Mutations of a minibinder against a cupin domain protein

The target is a cupin type-2 domain-containing protein from Pseudomonadota.

Target sequence: MNRIATALSIAVAFAAGCGVTHLLRPALAAESISAQIIHTGEMEGDKLGDANKTGFRSKTFVAADGATVSIQDGNVPKHMHPNTNEMQFILEGTGTVWLGDKEVTVRPGDLIVIPKGTPHGGTKPNGRPFKAIAIKTPPQAPDDTKLLD

Starting binder sequence: MIYSLTIESEKAKIELAIYENPLGEYMVYIKFTSKKETVIANVASTELEEIKEAAKILLEEFLKLFIKENQ

Folding the sequences together gives this model.
């Protein structure tokens, strides 16, 4: 009974994961992350899902252990998160972004550390939009994203 | 707010919200609370159907905590 129910749950989760374009069984867990490999180099264009009106694409692929890990592709306005720290590892793109009260140059391989309440975004790429892995902790509650001038 | 759900007993509570943030991301937020612990997850996607599916997956996972706490 228990093994049959577990096998059916895994099969349903995998099918549902494919339906939402996740590469593996969802890394969305109440408490703990699971061991896995996420091939972020294969997450481009349609594999990131639909773009919003400005061409920005965003997808969370890990939400567990008090953290959210996402891939993001595109431009975002200047904003801040009052209650969530963020780290962004730049995969592609060069140009400027806001970090606090300064515009700074970033490039592939840079890790941007963004304490809660710190202005960031306002992306100005040289050519292609930025593509980044974003790590957020703790998870965002509603109203934890504020646009800035 | 696109959708919200609360499931509550004397021992535990689940709160789930689906909304759109100012960056145009759809979000699911889910919170489990008991006397022993608080567990929170948040998922973002610019594709609404992904958020609906993530909400189902997260609710299933958080219901395991709720059921265990009420046993």
């Amino acid at each position: 009974m228990n093994r049959i129910a577990t096998a059916l749950s895994i099969a349903v989760a995998f099918a549902a994961g494919c339906g939402v374009t996740h590469l593996l069984r969802p890394a969305l867990a109440a408490e703990s992350i699971s061991a896995q490999i996420i091939h972020t180099g294969e997450m481009e264009g349609d594999k990131l899902g639909d773009a919003n009106k400005t061409g920005f694409r965003s997808k969370t692929f890990v939400a567990a252990d008090g953290a959210t890990v996402s891939i993001q592709d595109g431009n975002v306005p200047k904003h801040m998160h009052p209650n969530t720290n963020e780290m962004q590892f730049i995969l592609e793109g060069t140009g400027t972004v806001w970090l606090g009260d300064k515009e700074v140059t970033v490039r592939p391989g840079d890790l941007i550390v963004i304490p809660k309440g710190t202005p960031h975004g306002g992306t100005k790429p040289n050519g292609r939009p930025f593509k980044a892995i974003a790590i957020k902790t703790p998870p965002q509650a509603p109203d934890d994203t504020k646009l800035l001038d | 707010m696109i959708y919200s759900l609360t499931i509550e007993s004397e021992k535990a509570k689940i709160e789930l919200a689906i909304y759109e943030n100012p960056l145009g991301e759809y979000m699911v937020y889910i919170k489990f609370t008991s006397k022993k612990e608080t567990v929170i997850a948040n998922v973002a996607s610019t594709e609404l159907e992904e958020i609906k599916e993530a909400a189902k997956i997260l609710l299933e996972e958080f219901l395991k905590l709720f059921i265990k706490e009420n046993q």

All structures and binding outcomes here are computer predictions, not measurements.

1. The mutation V43H replaces a valine in the binder's fourth strand that rests against target L28 and T60. The calculation disfavors it, and the starting design is kept. Histidine hydrogen-bonds to the backbone of target T60, but it loses L28 and the binder shifts. A larger, polar ring probably fits this spot less well than a compact hydrocarbon.

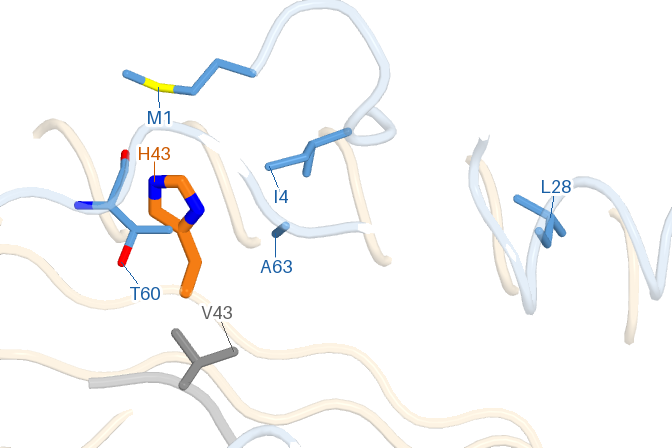
V43H near target L28, T60 and A63, with the old side chain in gray, the new one in orange and target residues in blue. Each close-up shows one of several predicted models, with close polar atoms joined by dashes; a bond that most other predictions lack is treated as absent in the text.

2. This mutant combines N21F and E50V. Binder N21, in the second strand, only grazes target T145, while helix residue E50 forms a salt bridge with target K59. Computed binding goes down sharply, and both mutations are dropped. The model finds no reliable bound arrangement, so neither the added aromatic bulk nor the lost charge can be singled out.

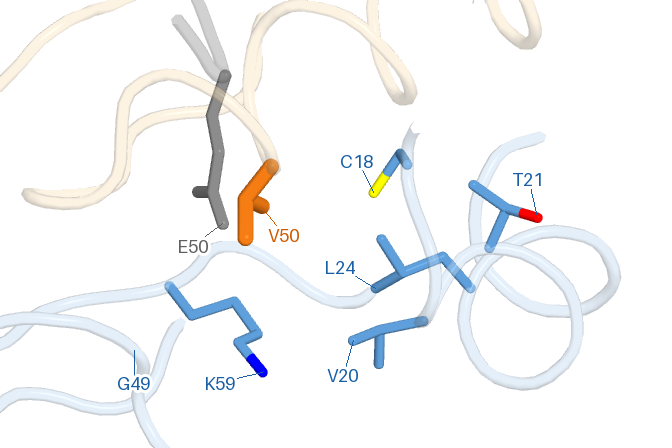
E50V with target V20, L24, G49 and K59 nearby.

3. E37K and V43T both alter the fourth strand, where E37 lies near the like-charged target E31 and V43 touches target L28 and T60. The predicted effect is negative, so neither is kept. Lysine gains a salt bridge with target E31 and threonine retains valine's partners, but binder N42 loses its backbone hydrogen bond to target T68. A hydroxyl beside target L28 may be costly, although lysine could also be responsible.

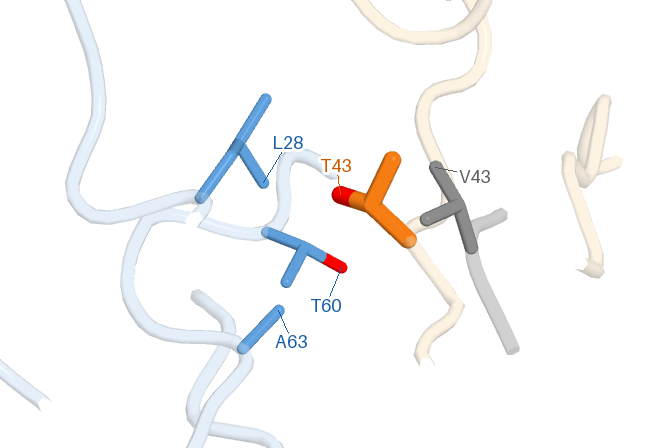
V43T beside target L28, T60 and A63.

4. T46F changes a binder loop residue that lies against target F56, R57 and S58, hydrogen-bonds to the backbones of target D50 and S58, and pairs its own backbone with S58. The mutant is far less likely to bind, by the model, and is discarded. Phenylalanine touches target A51, N52, F56 and R57 but makes none of those hydrogen bonds. It lacks the hydroxyl, and its bulk probably holds the two backbones apart.

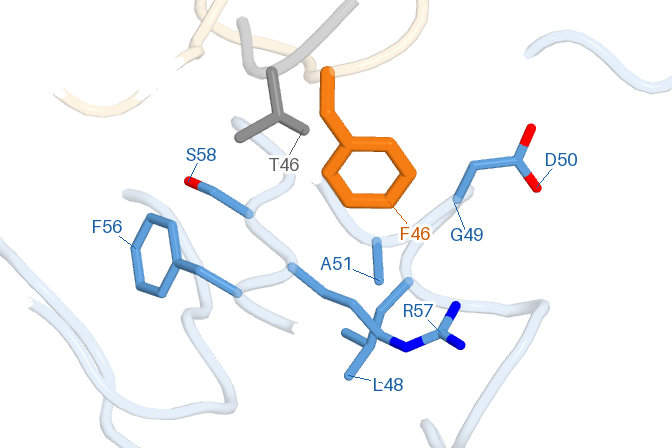
T46F among target D50, A51, F56, R57 and S58.

5. I2L alters a first-strand residue with no lasting target contact. Computed binding is essentially unchanged, and isoleucine stays. Leucine does not engage the target either, as might be expected of a conservative exchange away from the interface.

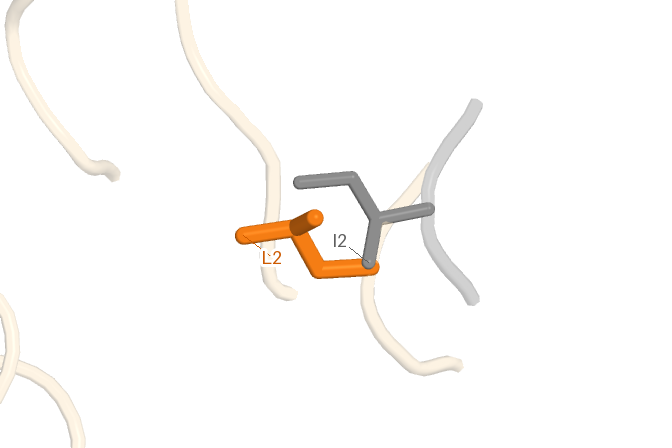
I2L, with no target residue close enough to be drawn.

6. Y19F removes the hydroxyl from a second-strand tyrosine that leans on target P142. The calculation shows no clear preference, so tyrosine remains. Phenylalanine keeps the contact, suggesting that the ring does the work here; aromatic faces commonly pair well with proline.

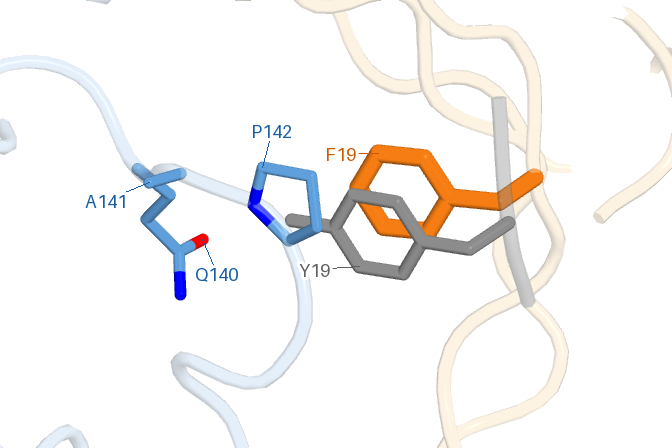
Y19F beside target Q140, A141 and P142.

7. E53D shortens a helix side chain that touches target V20. The predicted effect is neutral, and the mutation is not adopted. Aspartate has no persistent target partner, so the contact with V20 appears to contribute little.

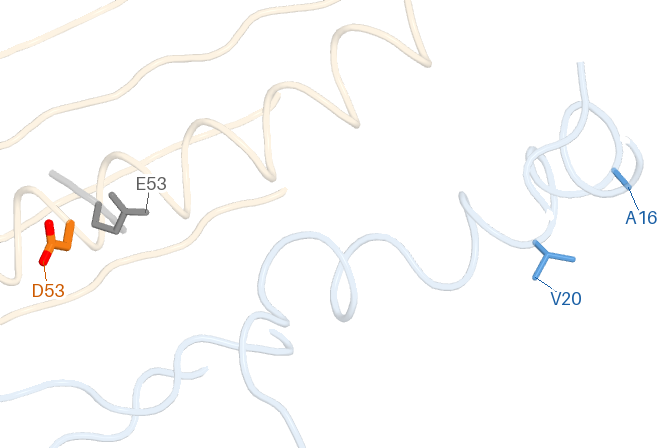
E53D near target A16 and V20.

8. A41Q and E50R are made together. Fourth-strand A41 brushes target P139, and E50 pairs with target K59. Computed binding holds about level, and neither is carried forward. Glutamine reaches target A63, while arginine, despite sitting near the positive K59, hydrogen-bonds to the backbone of target T60. The salt bridge thus seems dispensable, though the new contacts may be offsetting its loss.

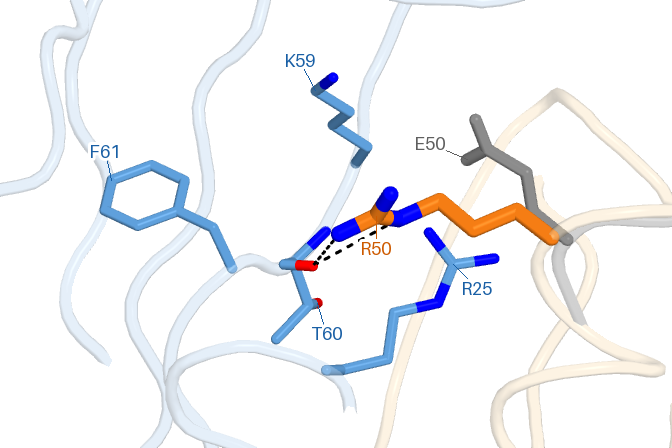
E50R near target R25, K59, T60 and F61, with the old binder overlaid on the new pose.

9. A54L enlarges a helix residue at the edge of contact with target L28. The model finds the mutant about as likely to bind, and alanine stays. Leucine meets target P26 and L28, but binder V43 loses its hold on L28. One hydrophobic contact may simply be replacing another.

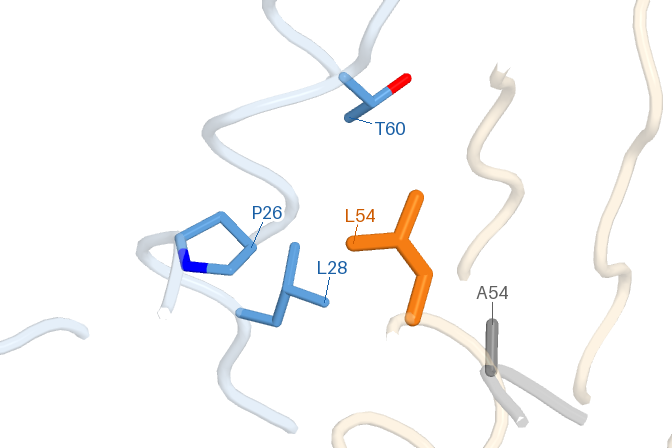
A54L beside target P26, L28 and T60.

10. I40E puts an acid in place of a fourth-strand isoleucine that lies against target P139. It is predicted to strengthen binding, and this mutant becomes the best design so far. Glutamate still touches the proline, and binder M27 now meets target Q140. No salt bridge appears to explain the gain. Possibly the methylene groups supply enough packing while the charged tip suits a partly exposed site.

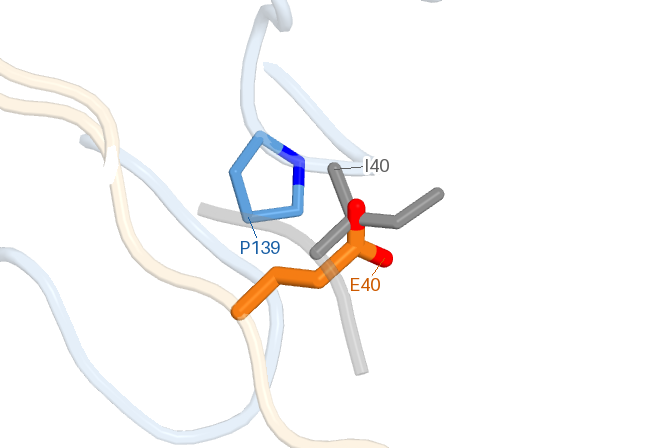
I40E against target P139.

11. Y19L and I57K are added to the I40E design. Here Y19 touches target P142 and hydrogen-bonds to the backbone of target A141, while helix residue I57 contacts target L28. The pair is disfavored by the calculation and set aside. Leucine keeps P142 without the hydrogen bond, lysine loses the target, and the binder moves. Weaker packing at either site could account for the result.

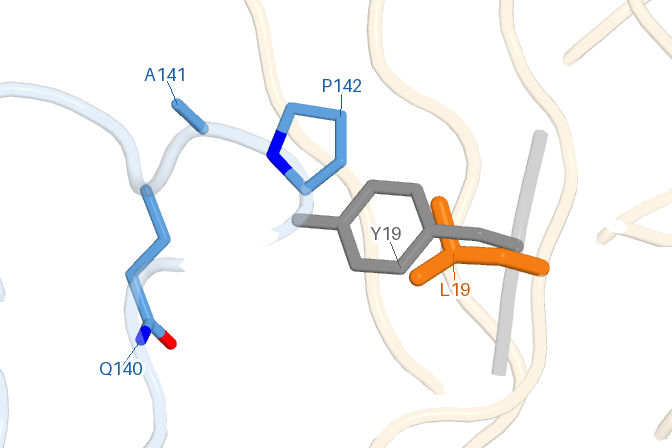
Y19L beside target Q140, A141 and P142.

12. L23R is paired with E61L. Loop residue L23 nestles against target P77, H79 and T145, its backbone bonded to target N52; helix residue E61 skims target L28, A29 and A30. Computed binding goes down, and neither mutation is retained. Arginine adds hydrogen bonds to target Q72 and H79, but gives up T145 and approaches the positive target K136. Leucine at 61 touches target I10 and A29. Charge repulsion is a plausible cause, though the mutations are not tested separately.

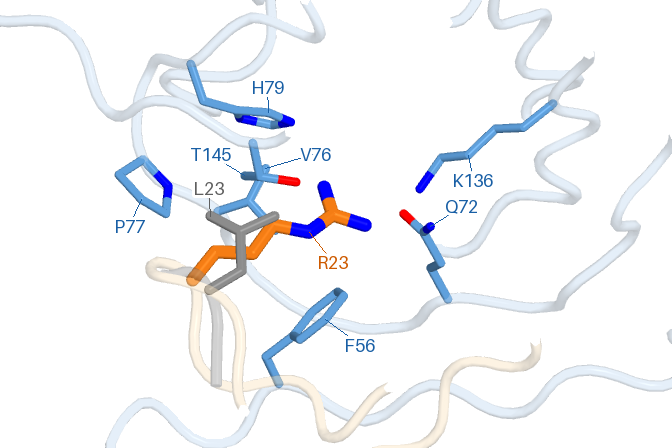
L23R among target Q72, V76, P77, H79, K136 and T145.

13. The mutations are N42S and K52E. Fourth-strand N42 contacts target P139 and Q140 and bonds through its backbone to target T68, whereas helix residue K52 has no stable target partner. The predicted effect is positive, and both join I40E in the best design so far. Serine keeps those contacts and hydrogen-bonds to the backbone of target Q140, as asparagine does in the starting design. E52 remains out of contact, but binder I57 and E61 now rest on target R25 and A29, respectively. A neater fit for serine or an indirect effect of the charge reversal could be responsible.

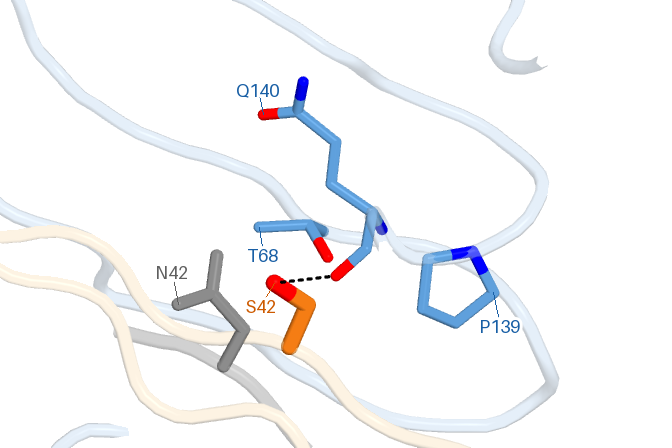
N42S beside target T68, P139 and Q140.

14. P22A replaces a loop proline that touches target T145 and L147. Computed binding scarcely moves, and proline is kept. Alanine retains L147 while neighboring binder N21 takes up T145, which may make up for the missing ring.

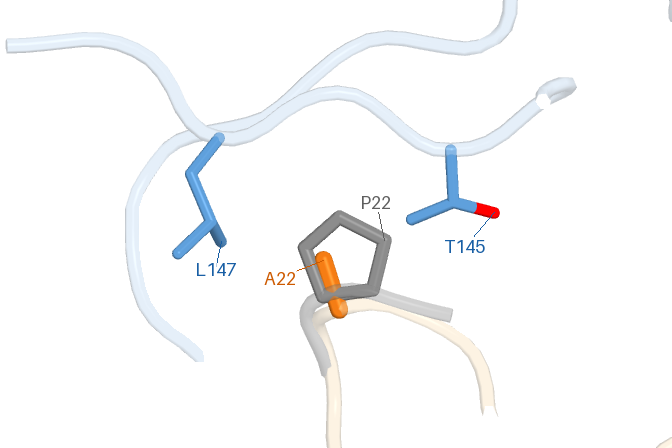
P22A near target T145 and L147.

15. V39S and E61N alter a fourth-strand valine that now only grazes target A30 and a helix glutamate resting on target A29 and A30. The calculation neither favors nor disfavors the pair, which is left out. Serine makes no lasting contact and asparagine only faint ones, suggesting that both positions are peripheral.

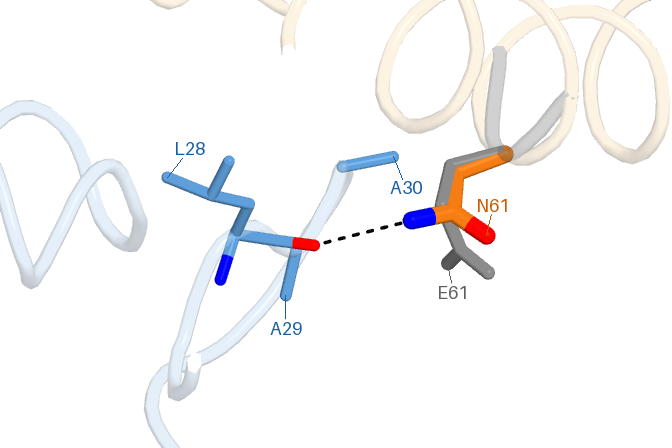
E61N near target L28, A29 and A30, with the old binder overlaid on the new pose.

16. E61A trims the same glutamate, which lies on target A29 and A30. No appreciable change in binding is predicted, and E61 stays. Alanine just reaches target A30, and binder V39 closes on that residue. Position 61 appears to need neither length nor charge.

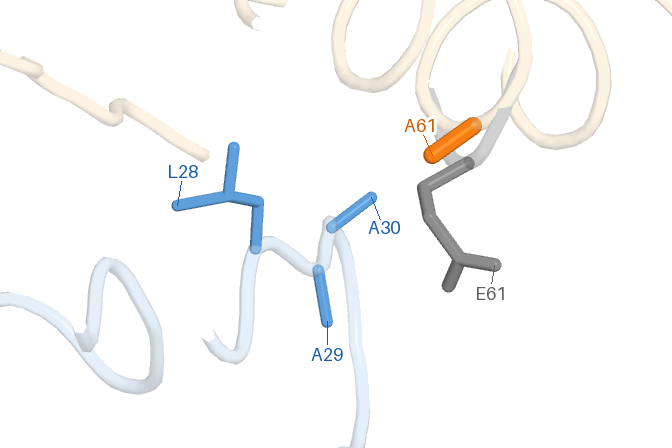
E61A near target L28, A29 and A30.

17. E40I and E52K restore two starting residues while leaving S42 in place. E40 touches target P139, and E52 has no steady partner. The reversal is predicted to weaken binding, so both glutamates stay. Isoleucine still meets the proline and lysine remains out of contact, but the helix loses its contacts with target R25 and A29. This fits the earlier gain from I40E without revealing how much position 52 adds.

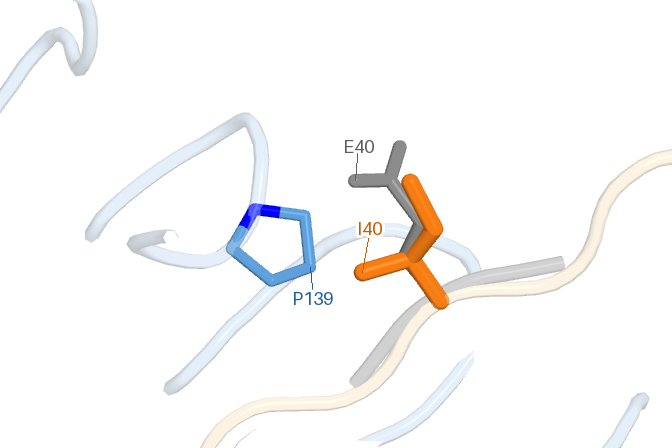
E40I against target P139.

18. L58V and F62V shrink two helix residues that cover target L28 and A30, respectively. By the model, this mutant is less likely to bind, and it is not adopted. Neither valine maintains contact with the target, the binder shifts, and binder V43 also loses target L28. The shorter side chains probably leave this hydrophobic patch underfilled, though their separate shares are unknown.

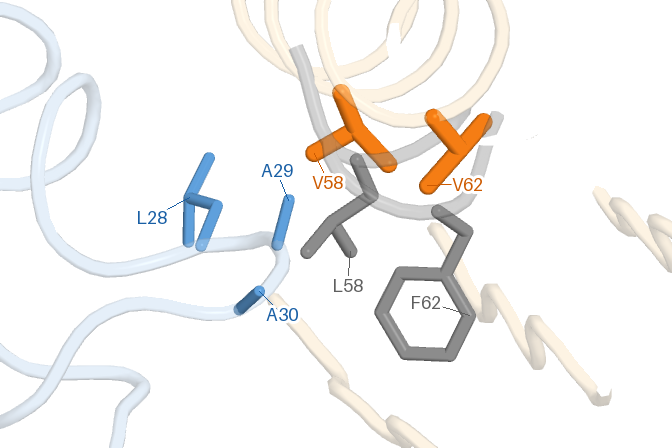
L58V and F62V opposite target L28, A29 and A30.

The best design overall comes from mutant 13 and carries I40E, N42S and K52E. Its interface is modelled with confidence, and it is predicted to bind much more strongly than the starting design.

Final binder sequence: MIYSLTIESEKAKIELAIYENPLGEYMVYIKFTSKKETVEASVASTELEEIEEAAKILLEEFLKLFIKENQ

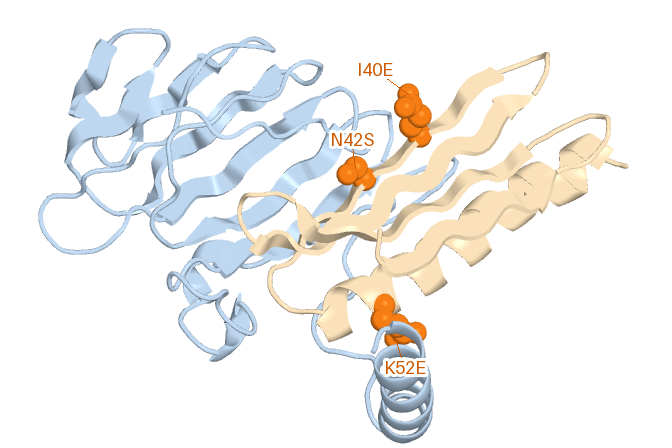
The whole final complex, with the target in pale blue, the binder in pale orange and the side chains that differ from the start as orange spheres.

The predictions favor a binder that pairs its backbone with the target's strand, binder A44 with target T60 and binder T46 with target S58. Threonine's small, hydrogen-bonding side chain suits position 46, where an aromatic ring is strongly disfavored. Beside target P139 and Q140, the favored design has glutamate at 40 and serine at 42, with glutamate at 52 away from the interface; only the benefit of E40 is shown on its own.

On either side, the predictions favor mostly nonpolar packing: a compact valine at binder 43 and full-sized I57, L58 and F62 over target L28 to A30, an aromatic ring at 19 against target P142, and leucine at 23 against target P77 and H79. Apart from V43H and Y19F, the evidence here comes from paired mutations. It argues against polar residues or shortened side chains around target L28, and against positive charge near target K136. Binder positions 2, 22, 39, 53, 54 and 61 tolerate some change, and an added salt bridge or hydrogen bond does not by itself raise predicted binding.